# Reading an antibody interface with a histidine kinase

The target is a histidine kinase from Alphaproteobacteria, possibly just one domain of it.

Target sequence: MTKLLVSKTNPNGHTLEDVFRMVRGDILKRCLDMQDENNSDVQQVMANNMYILGLMEQIIAHAESSSAIMKRIYGKSQG

The site is mostly helical. It combines a hydrophobic patch (Leu28, Leu32, Met46, Ala47, Met50, Tyr51) with a polar stretch running from Gln35 through a loop to Gln44.

The binder is an antibody Fv, starting as: VH: QVQLVQSGAEVKKPGASVKVSCKASGYNFAIYFLHWVRQAPGQGLEWMGYILSYIGKIKYNEKFRGKATMTSDTSASTAYMELSSLRSDDTAVYYCARMSPNPEGLDYWGQGTTVTVSS VL: DIVMTQSPSTLSASVGDRVTITCKASQDISDKLAWYQQKPGKAPKLLISDASSLESGVPSRFSGSGSGTEFTLTISSLQPDDFATYFCQQKDNNPWTFGQGTKLEIK

Predicted starting complex, target first:
Amino acid sequence: MTKLLVSKTNPNGHTLEDVFRMVRGDILKRCLDMQDENNSDVQQVMANNMYILGLMEQIIAHAESSSAIMKRIYGKSQG
Amino acid sequence: QVQLVQSGAEVKKPGASVKVSCKASGYNFAIYFLHWVRQAPGQGLEWMGYILSYIGKIKYNEKFRGKATMTSDTSASTAYMELSSLRSDDTAVYYCARMSPNPEGLDYWGQGTTVTVSS
Amino acid sequence: DIVMTQSPSTLSASVGDRVTITCKASQDISDKLAWYQQKPGKAPKLLISDASSLESGVPSRFSGSGSGTEFTLTISSLQPDDFATYFCQQKDNNPWTFGQGTKLEIK
């Protein structure tokens, strides 16, 4: 099984921020597709997912910072 | 320091409208449900509905559909509630409150906005 | 709508007393019940969520119990700061509804 993240030995892999952007998009779509909005358990899942999305914004920001630093230092991904 | 600060007291005549604001600070406004609850003089609490700014979701207690309009300005971390066609029985204190996600509960409240409707 | 009925409406007690306030739901709400404290001129304050989960910063003399249709809030040894009005609130289904309140007064 190939590694998920891009590296010198996996040049076709994803950046960390791209992986989290994809997961963020999927969670957002799940929230928009939710039914039975009067149900308290559904509301709880929605509330948890909103909190997770907030945490993901911070993860993405840090991953972007790391990627920018690595590009500046090495010019390309290194393994 | 989560804080919800509401706009000041309002005195209105029947038939008028009023817009109450609720400015949030100390947390990510967009991802928390923001509820509105009213309390008429000498009465209990009555849930009016919520807004979830991140996805633009609004839910009204059906009793207040058509009376209340909830909006938000995410960039200002501010929720609004407009009450239309005011009547004397709309006289109440109107609270905004944040819902904690797990376990769910209204954990932080604004100071309340008194709306008085008198002829 | 789920009707929440509190008893008693008014309770007189002394500092140091153990008090119990009851909340009854018109249908099964499992543990989806919160308790709030409100002092005159102030917003309500969350004490307990999910029937028994004590909110951070709330004194341990407060406790909640119950499930289904009957719930209790207990204060094991009243302090002067505890004289207030208490509300239960169901969060099982919209619209969320509150009990009518119980006023706890100094004897």

H: and L: mark its heavy and light chains, and unprefixed residues belong to the target. Numbering is sequential along each chain. Each mutant is made from, and compared with, the best design so far, called the parent. All structures and binding outcomes are computer predictions, not laboratory measurements.

## 1. H:Ile31

Q: What does changing H:isoleucine 31 to methionine do?

A: Computed binding holds level, and the parent stays. In CDR-H1, the first heavy-chain binding loop, isoleucine rests against Met50, Tyr51 and Gly54. Methionine meets Leu53 and Gly54, apparently an even hydrophobic trade.

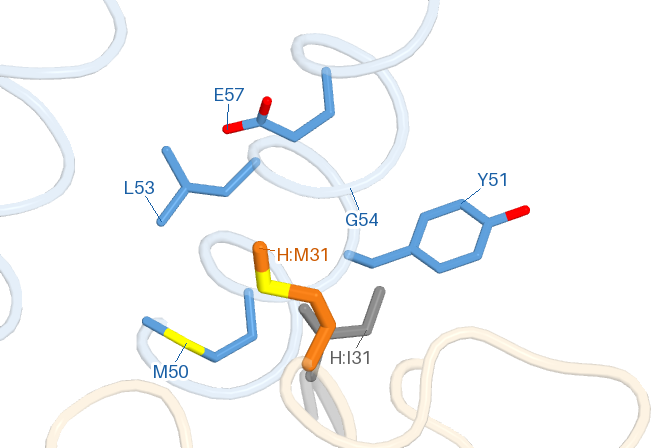
H:isoleucine 31 to methionine near Met50 and Gly54, with the old side chain gray, the new one orange and target residues blue. These views use one predicted model apiece and draw its polar contacts as dashes; the text counts only contacts that most of the models share.

## 2. H:Lys57 and H:Lys59

Q: What about H:lysine 57 to histidine with H:lysine 59 to glutamate?

A: Computed binding goes down. In the parent's CDR-H2, H:Lys59 hydrogen-bonds to Asn38, while H:Lys57 has no stable partner. The mutant cannot be placed reliably, but losing positive charge near an acidic target loop may hurt.

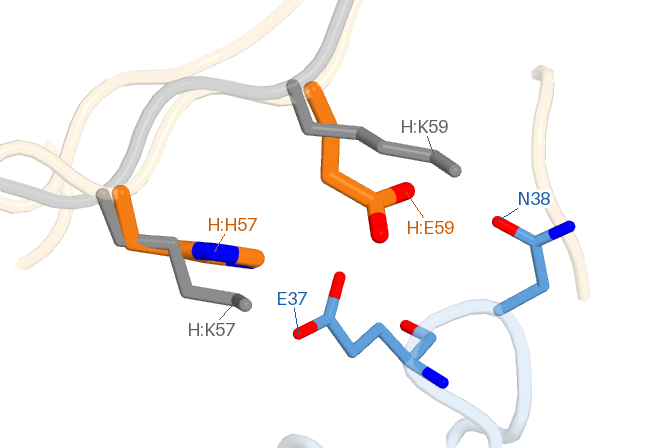
H:lysine 57 to histidine and H:lysine 59 to glutamate, overlaid on the parent's pose near Glu37 and Asn38.

## 3. H:Tyr54

Q: How does H:tyrosine 54 to leucine fare?

A: Computed binding is about the same, so tyrosine stays. Its ring lies against Leu28, Met50 and Leu53, whereas leucine only grazes the last two. The contacts do not explain why this costs so little.

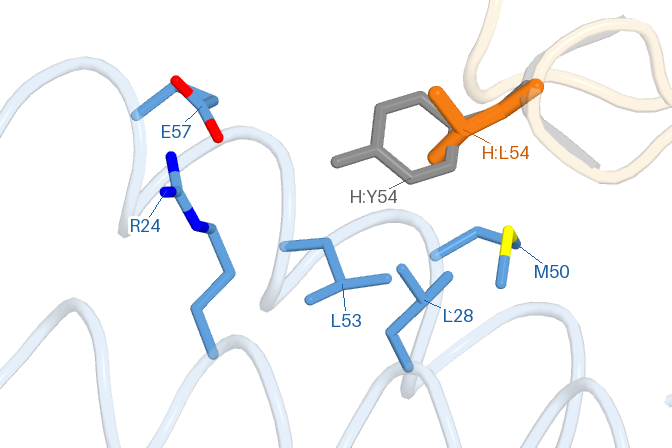
H:tyrosine 54 to leucine beside Leu28, Met50 and Leu53.

## 4. H:Ile55 and L:Asn93

Q: What follows from H:isoleucine 55 to leucine plus L:asparagine 93 to tyrosine?

A: Computed binding barely moves, and neither change is kept. Leucine covers the same hydrophobic residues as isoleucine: Leu32, Met46 and Met50. In CDR-L3, tyrosine retains the Asn38 contact and adds Asn39, without evident benefit.

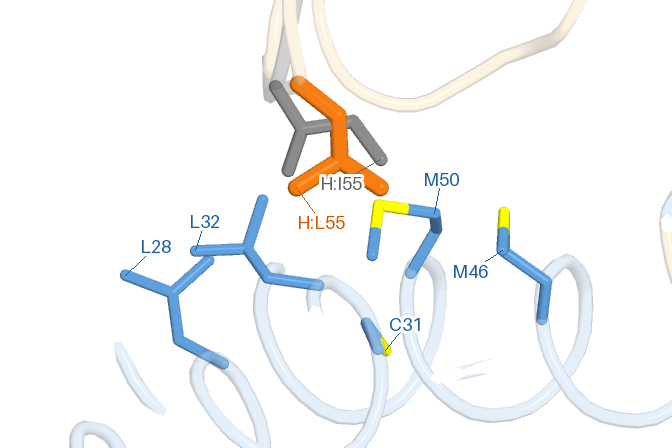
H:isoleucine 55 to leucine among Leu32, Met46 and Met50.

## 5. H:Ile55

Q: And H:isoleucine 55 to aspartate?

A: Down goes computed binding. No trustworthy pose emerges, but a charged carboxylate probably suits Leu32, Met46 and Met50 poorly, since it would shed water without gaining a polar partner.

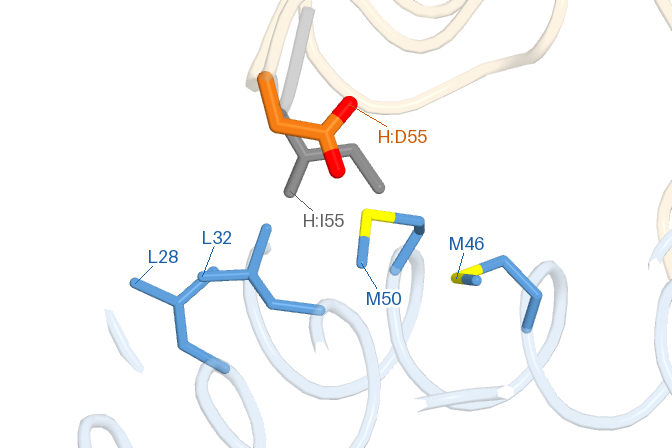
H:isoleucine 55 to aspartate, overlaid on the parent's pose near Leu32, Met46 and Met50.

## 6. H:Tyr50, H:Glu104 and L:Asn93

Q: What happens with H:tyrosine 50 to arginine, H:glutamate 104 to serine and L:asparagine 93 to valine?

A: Together they send computed binding down. In the parent, H:Tyr50 brushes Gln43, H:Glu104 contacts Gln43 and Gln44, and L:Asn93 touches Asn38. The mutant's placement is uncertain, and no single change can be blamed.

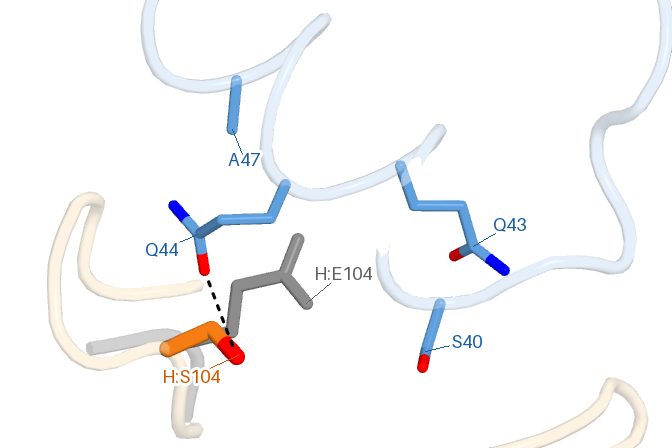
H:glutamate 104 to serine near Gln43 and Gln44.

## 7. H:Leu52 and H:Asn102

Q: How about H:leucine 52 to aspartate with H:asparagine 102 to threonine?

A: Computed binding drops. The parent sets H:Leu52 against Met46 and Met50, and H:Asn102 against Gln44. Charge beside the methionines is a plausible cause, though the changes come together and the new contacts are unclear.

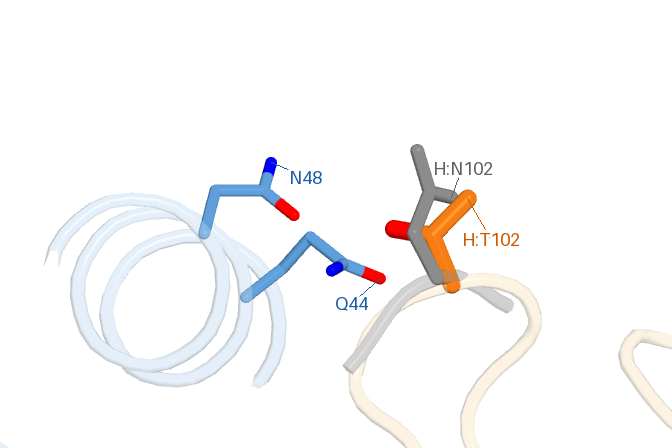
H:asparagine 102 to threonine, overlaid on the parent's pose near Gln44 and Asn48.

## 8. H:Ile31, H:Tyr50 and H:Lys59

Q: What comes of H:isoleucine 31 to tyrosine, H:tyrosine 50 to histidine and H:lysine 59 to glutamine?

A: Computed binding goes up, and this mutant becomes the parent. H:Tyr31 lies on Met50, Leu53 and Gly54 and hydrogen-bonds to Glu57, which isoleucine's side chain cannot do. H:His50 still brushes Gln43, and H:Gln59 keeps the Asn38 bond. That points to H:Tyr31 without isolating it.

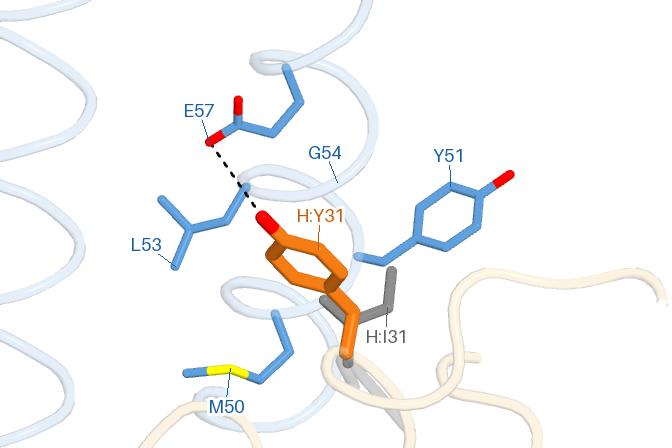
H:isoleucine 31 to tyrosine beside Met50, Gly54 and Glu57.

## 9. H:Glu104

Q: What does H:glutamate 104 to tyrosine do?

A: It moves computed binding up and is carried forward. In CDR-H3, glutamate touches Gln43, Gln44 and Ala47; tyrosine touches only Gln44. Nearby H:Pro101 gains Asn48, so the ring may help seat the loop, though its own contacts do not explain the gain.

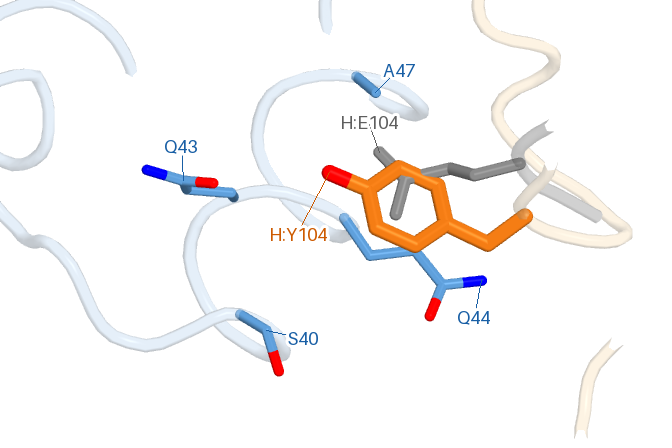
H:glutamate 104 to tyrosine near Gln43, Gln44 and Ala47.

## 10. H:Gln59 and H:Pro101

Q: What about H:glutamine 59 to asparagine with H:proline 101 to isoleucine?

A: Computed binding goes down sharply, leaving no dependable pose. In the parent, H:Gln59 hydrogen-bonds to Asn38 and Gln43. H:Pro101 nestles against Ala47, Asn48 and Tyr51, its backbone bonding to Gln44. Asparagine's shorter reach or the loss of proline's rigidity could be responsible.

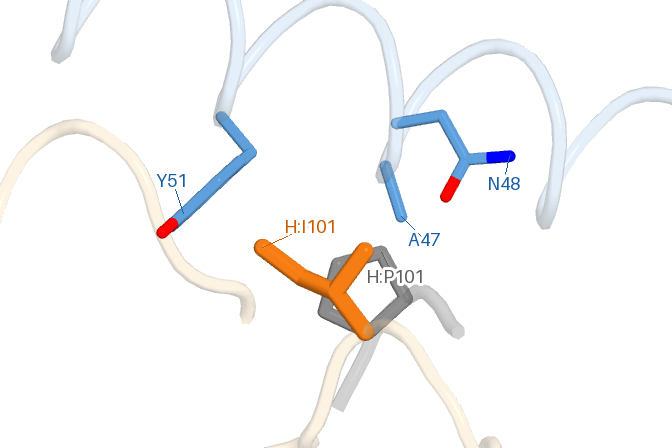
H:proline 101 to isoleucine beside Ala47, Asn48 and Tyr51.

## 11. H:Tyr31

Q: How does H:tyrosine 31 to glutamate fare?

A: This takes computed binding down. Glutamate keeps Met50 but loses Leu53 and Gly54. It probably covers the helix less well than a ring, and its charge may be unwelcome near Glu57.

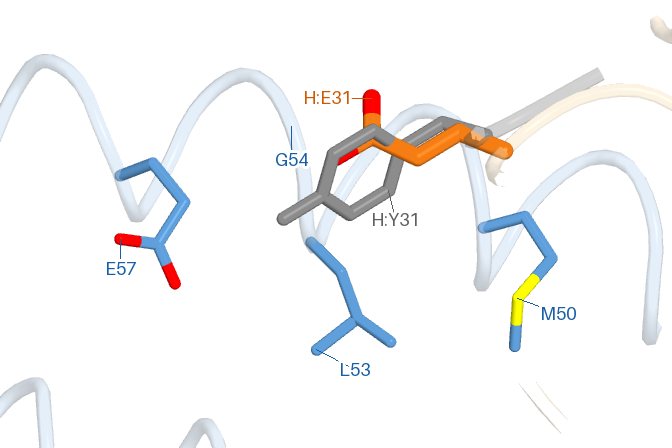
H:tyrosine 31 to glutamate near Met50, Leu53, Gly54 and Glu57.

## 12. H:Tyr31, H:Gln59 and H:Tyr104

Q: What follows from H:tyrosine 31 to isoleucine, H:glutamine 59 to lysine and H:tyrosine 104 to glutamate?

A: Computed binding falls steeply. The mutant, which cannot be placed with confidence, lacks both the ring over Gly54 and the ring against Gln44. Their loss is a likely cause, although the partner of Asn38 changes too.

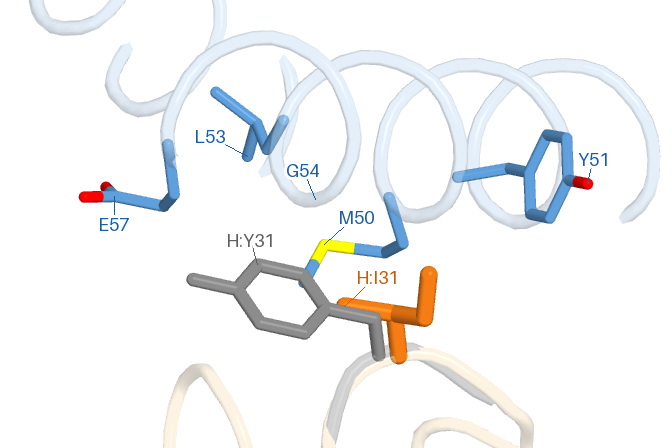
H:tyrosine 31 to isoleucine near Met50, Gly54 and Glu57.

## 13. H:His50 and H:Gln59

Q: What happens with H:histidine 50 to tyrosine and H:glutamine 59 to lysine?

A: Up goes computed binding, giving a new parent with both starting residues restored. H:Tyr50 hydrogen-bonds to Gln43, which histidine only grazes. H:Lys59 keeps the Asn38 bond but gives up Gln43, and H:Lys57 gains a salt bridge to Asp36. Tyrosine's reach and the added positive charge may both contribute.

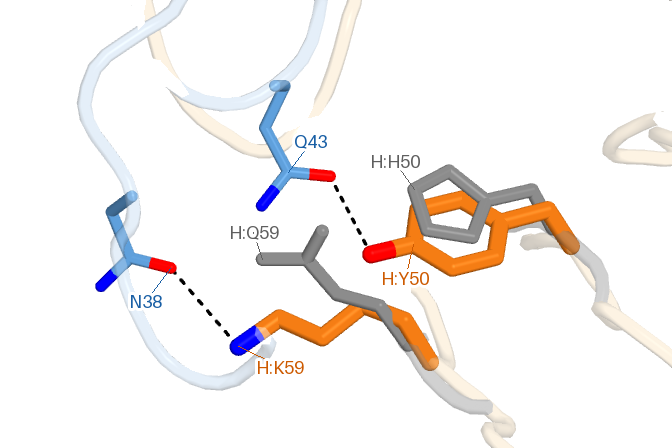
H:histidine 50 to tyrosine and H:glutamine 59 to lysine beside Asn38 and Gln43.

## 14. H:Tyr31, H:Lys57 and H:Tyr104

Q: How about H:tyrosine 31 to isoleucine, H:lysine 57 to serine and H:tyrosine 104 to leucine?

A: Computed binding goes far down. H:Ile31 loses Leu53 and the Glu57 bond, and H:Ser57 trades the Asp36 salt bridge for a hydrogen bond to Gln35. H:Leu104 keeps this parent's Gln43 and Gln44 contacts, making the other two changes likelier suspects.

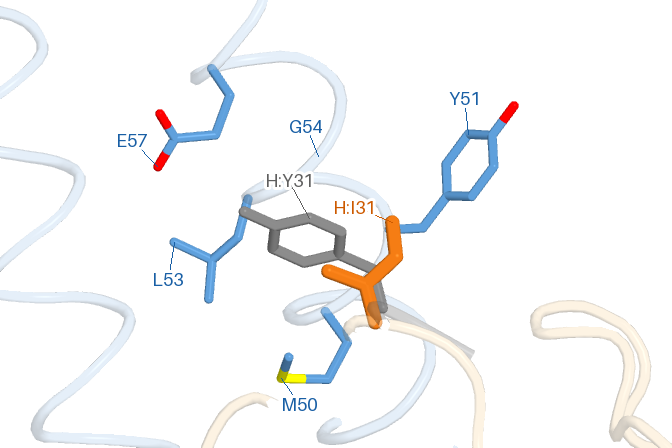
H:tyrosine 31 to isoleucine beside Leu53, Gly54 and Glu57.

## 15. H:Met99

Q: What does H:methionine 99 to leucine do?

A: Computed binding goes up, and the change is kept. Methionine has no lasting target contact, and leucine only skims Ala47, while L:Asp92 gains a hydrogen bond to Ser40. The effect may be indirect, with the less flexible side chain steadying CDR-H3.

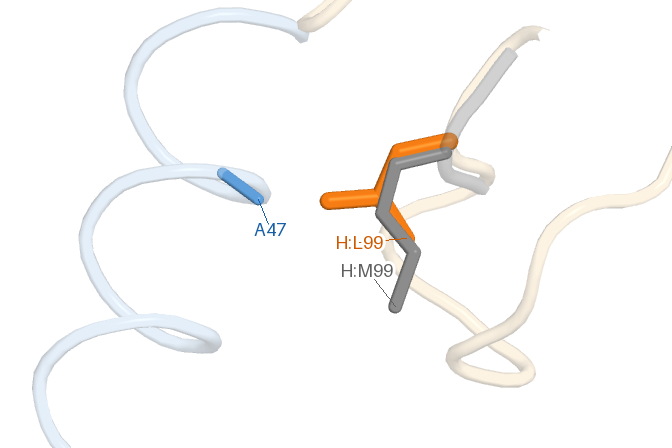
H:methionine 99 to leucine near Ala47.

## What this target wants

Mutant 15 is the best design, with computed binding far above the start. It differs from the start by H:Tyr31, H:Leu99 and H:Tyr104.

Final sequence: VH: QVQLVQSGAEVKKPGASVKVSCKASGYNFAYYFLHWVRQAPGQGLEWMGYILSYIGKIKYNEKFRGKATMTSDTSASTAYMELSSLRSDDTAVYYCARLSPNPYGLDYWGQGTTVTVSS VL: DIVMTQSPSTLSASVGDRVTITCKASQDISDKLAWYQQKPGKAPKLLISDASSLESGVPSRFSGSGSGTEFTLTISSLQPDDFATYFCQQKDNNPWTFGQGTKLEIK

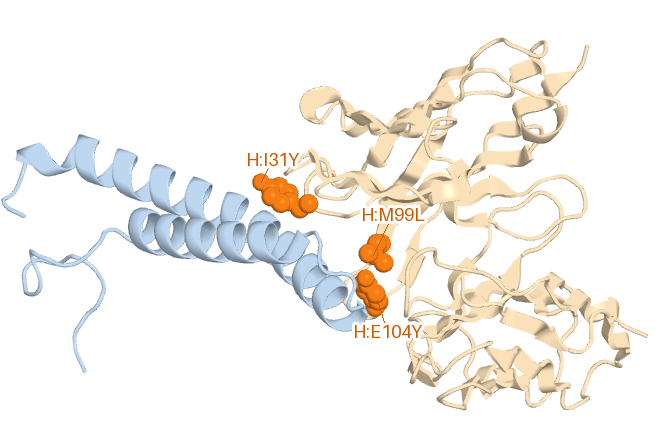
The final complex, with the target pale blue, the binder pale orange and side chains that differ from the start as orange spheres.

The predictions favor hydrophobic cover for the helical patch, supplied by H:Tyr32, H:Phe33, H:Leu52, H:Tyr54, H:Ile55 and H:Pro101, with leucine apparently tolerated at H:54 and H:55. At H:31 they favor tyrosine, which can both cover Gly54 and reach Glu57. In CDR-H3, they prefer tyrosine to glutamate at H:104 and leucine to methionine at H:99.

Along the polar stretch, the favored design pairs H:Lys57 with Asp36, L:Lys32 with Asp41 and L:Asp92 with Ser40, and keeps H:Tyr50 together with H:Lys59.

The predictions argue against acidic side chains at H:31, H:55 and H:104. On the weaker evidence of combined changes, they also discourage acids at H:52 and H:59, and replacing H:Pro101 or H:Lys57.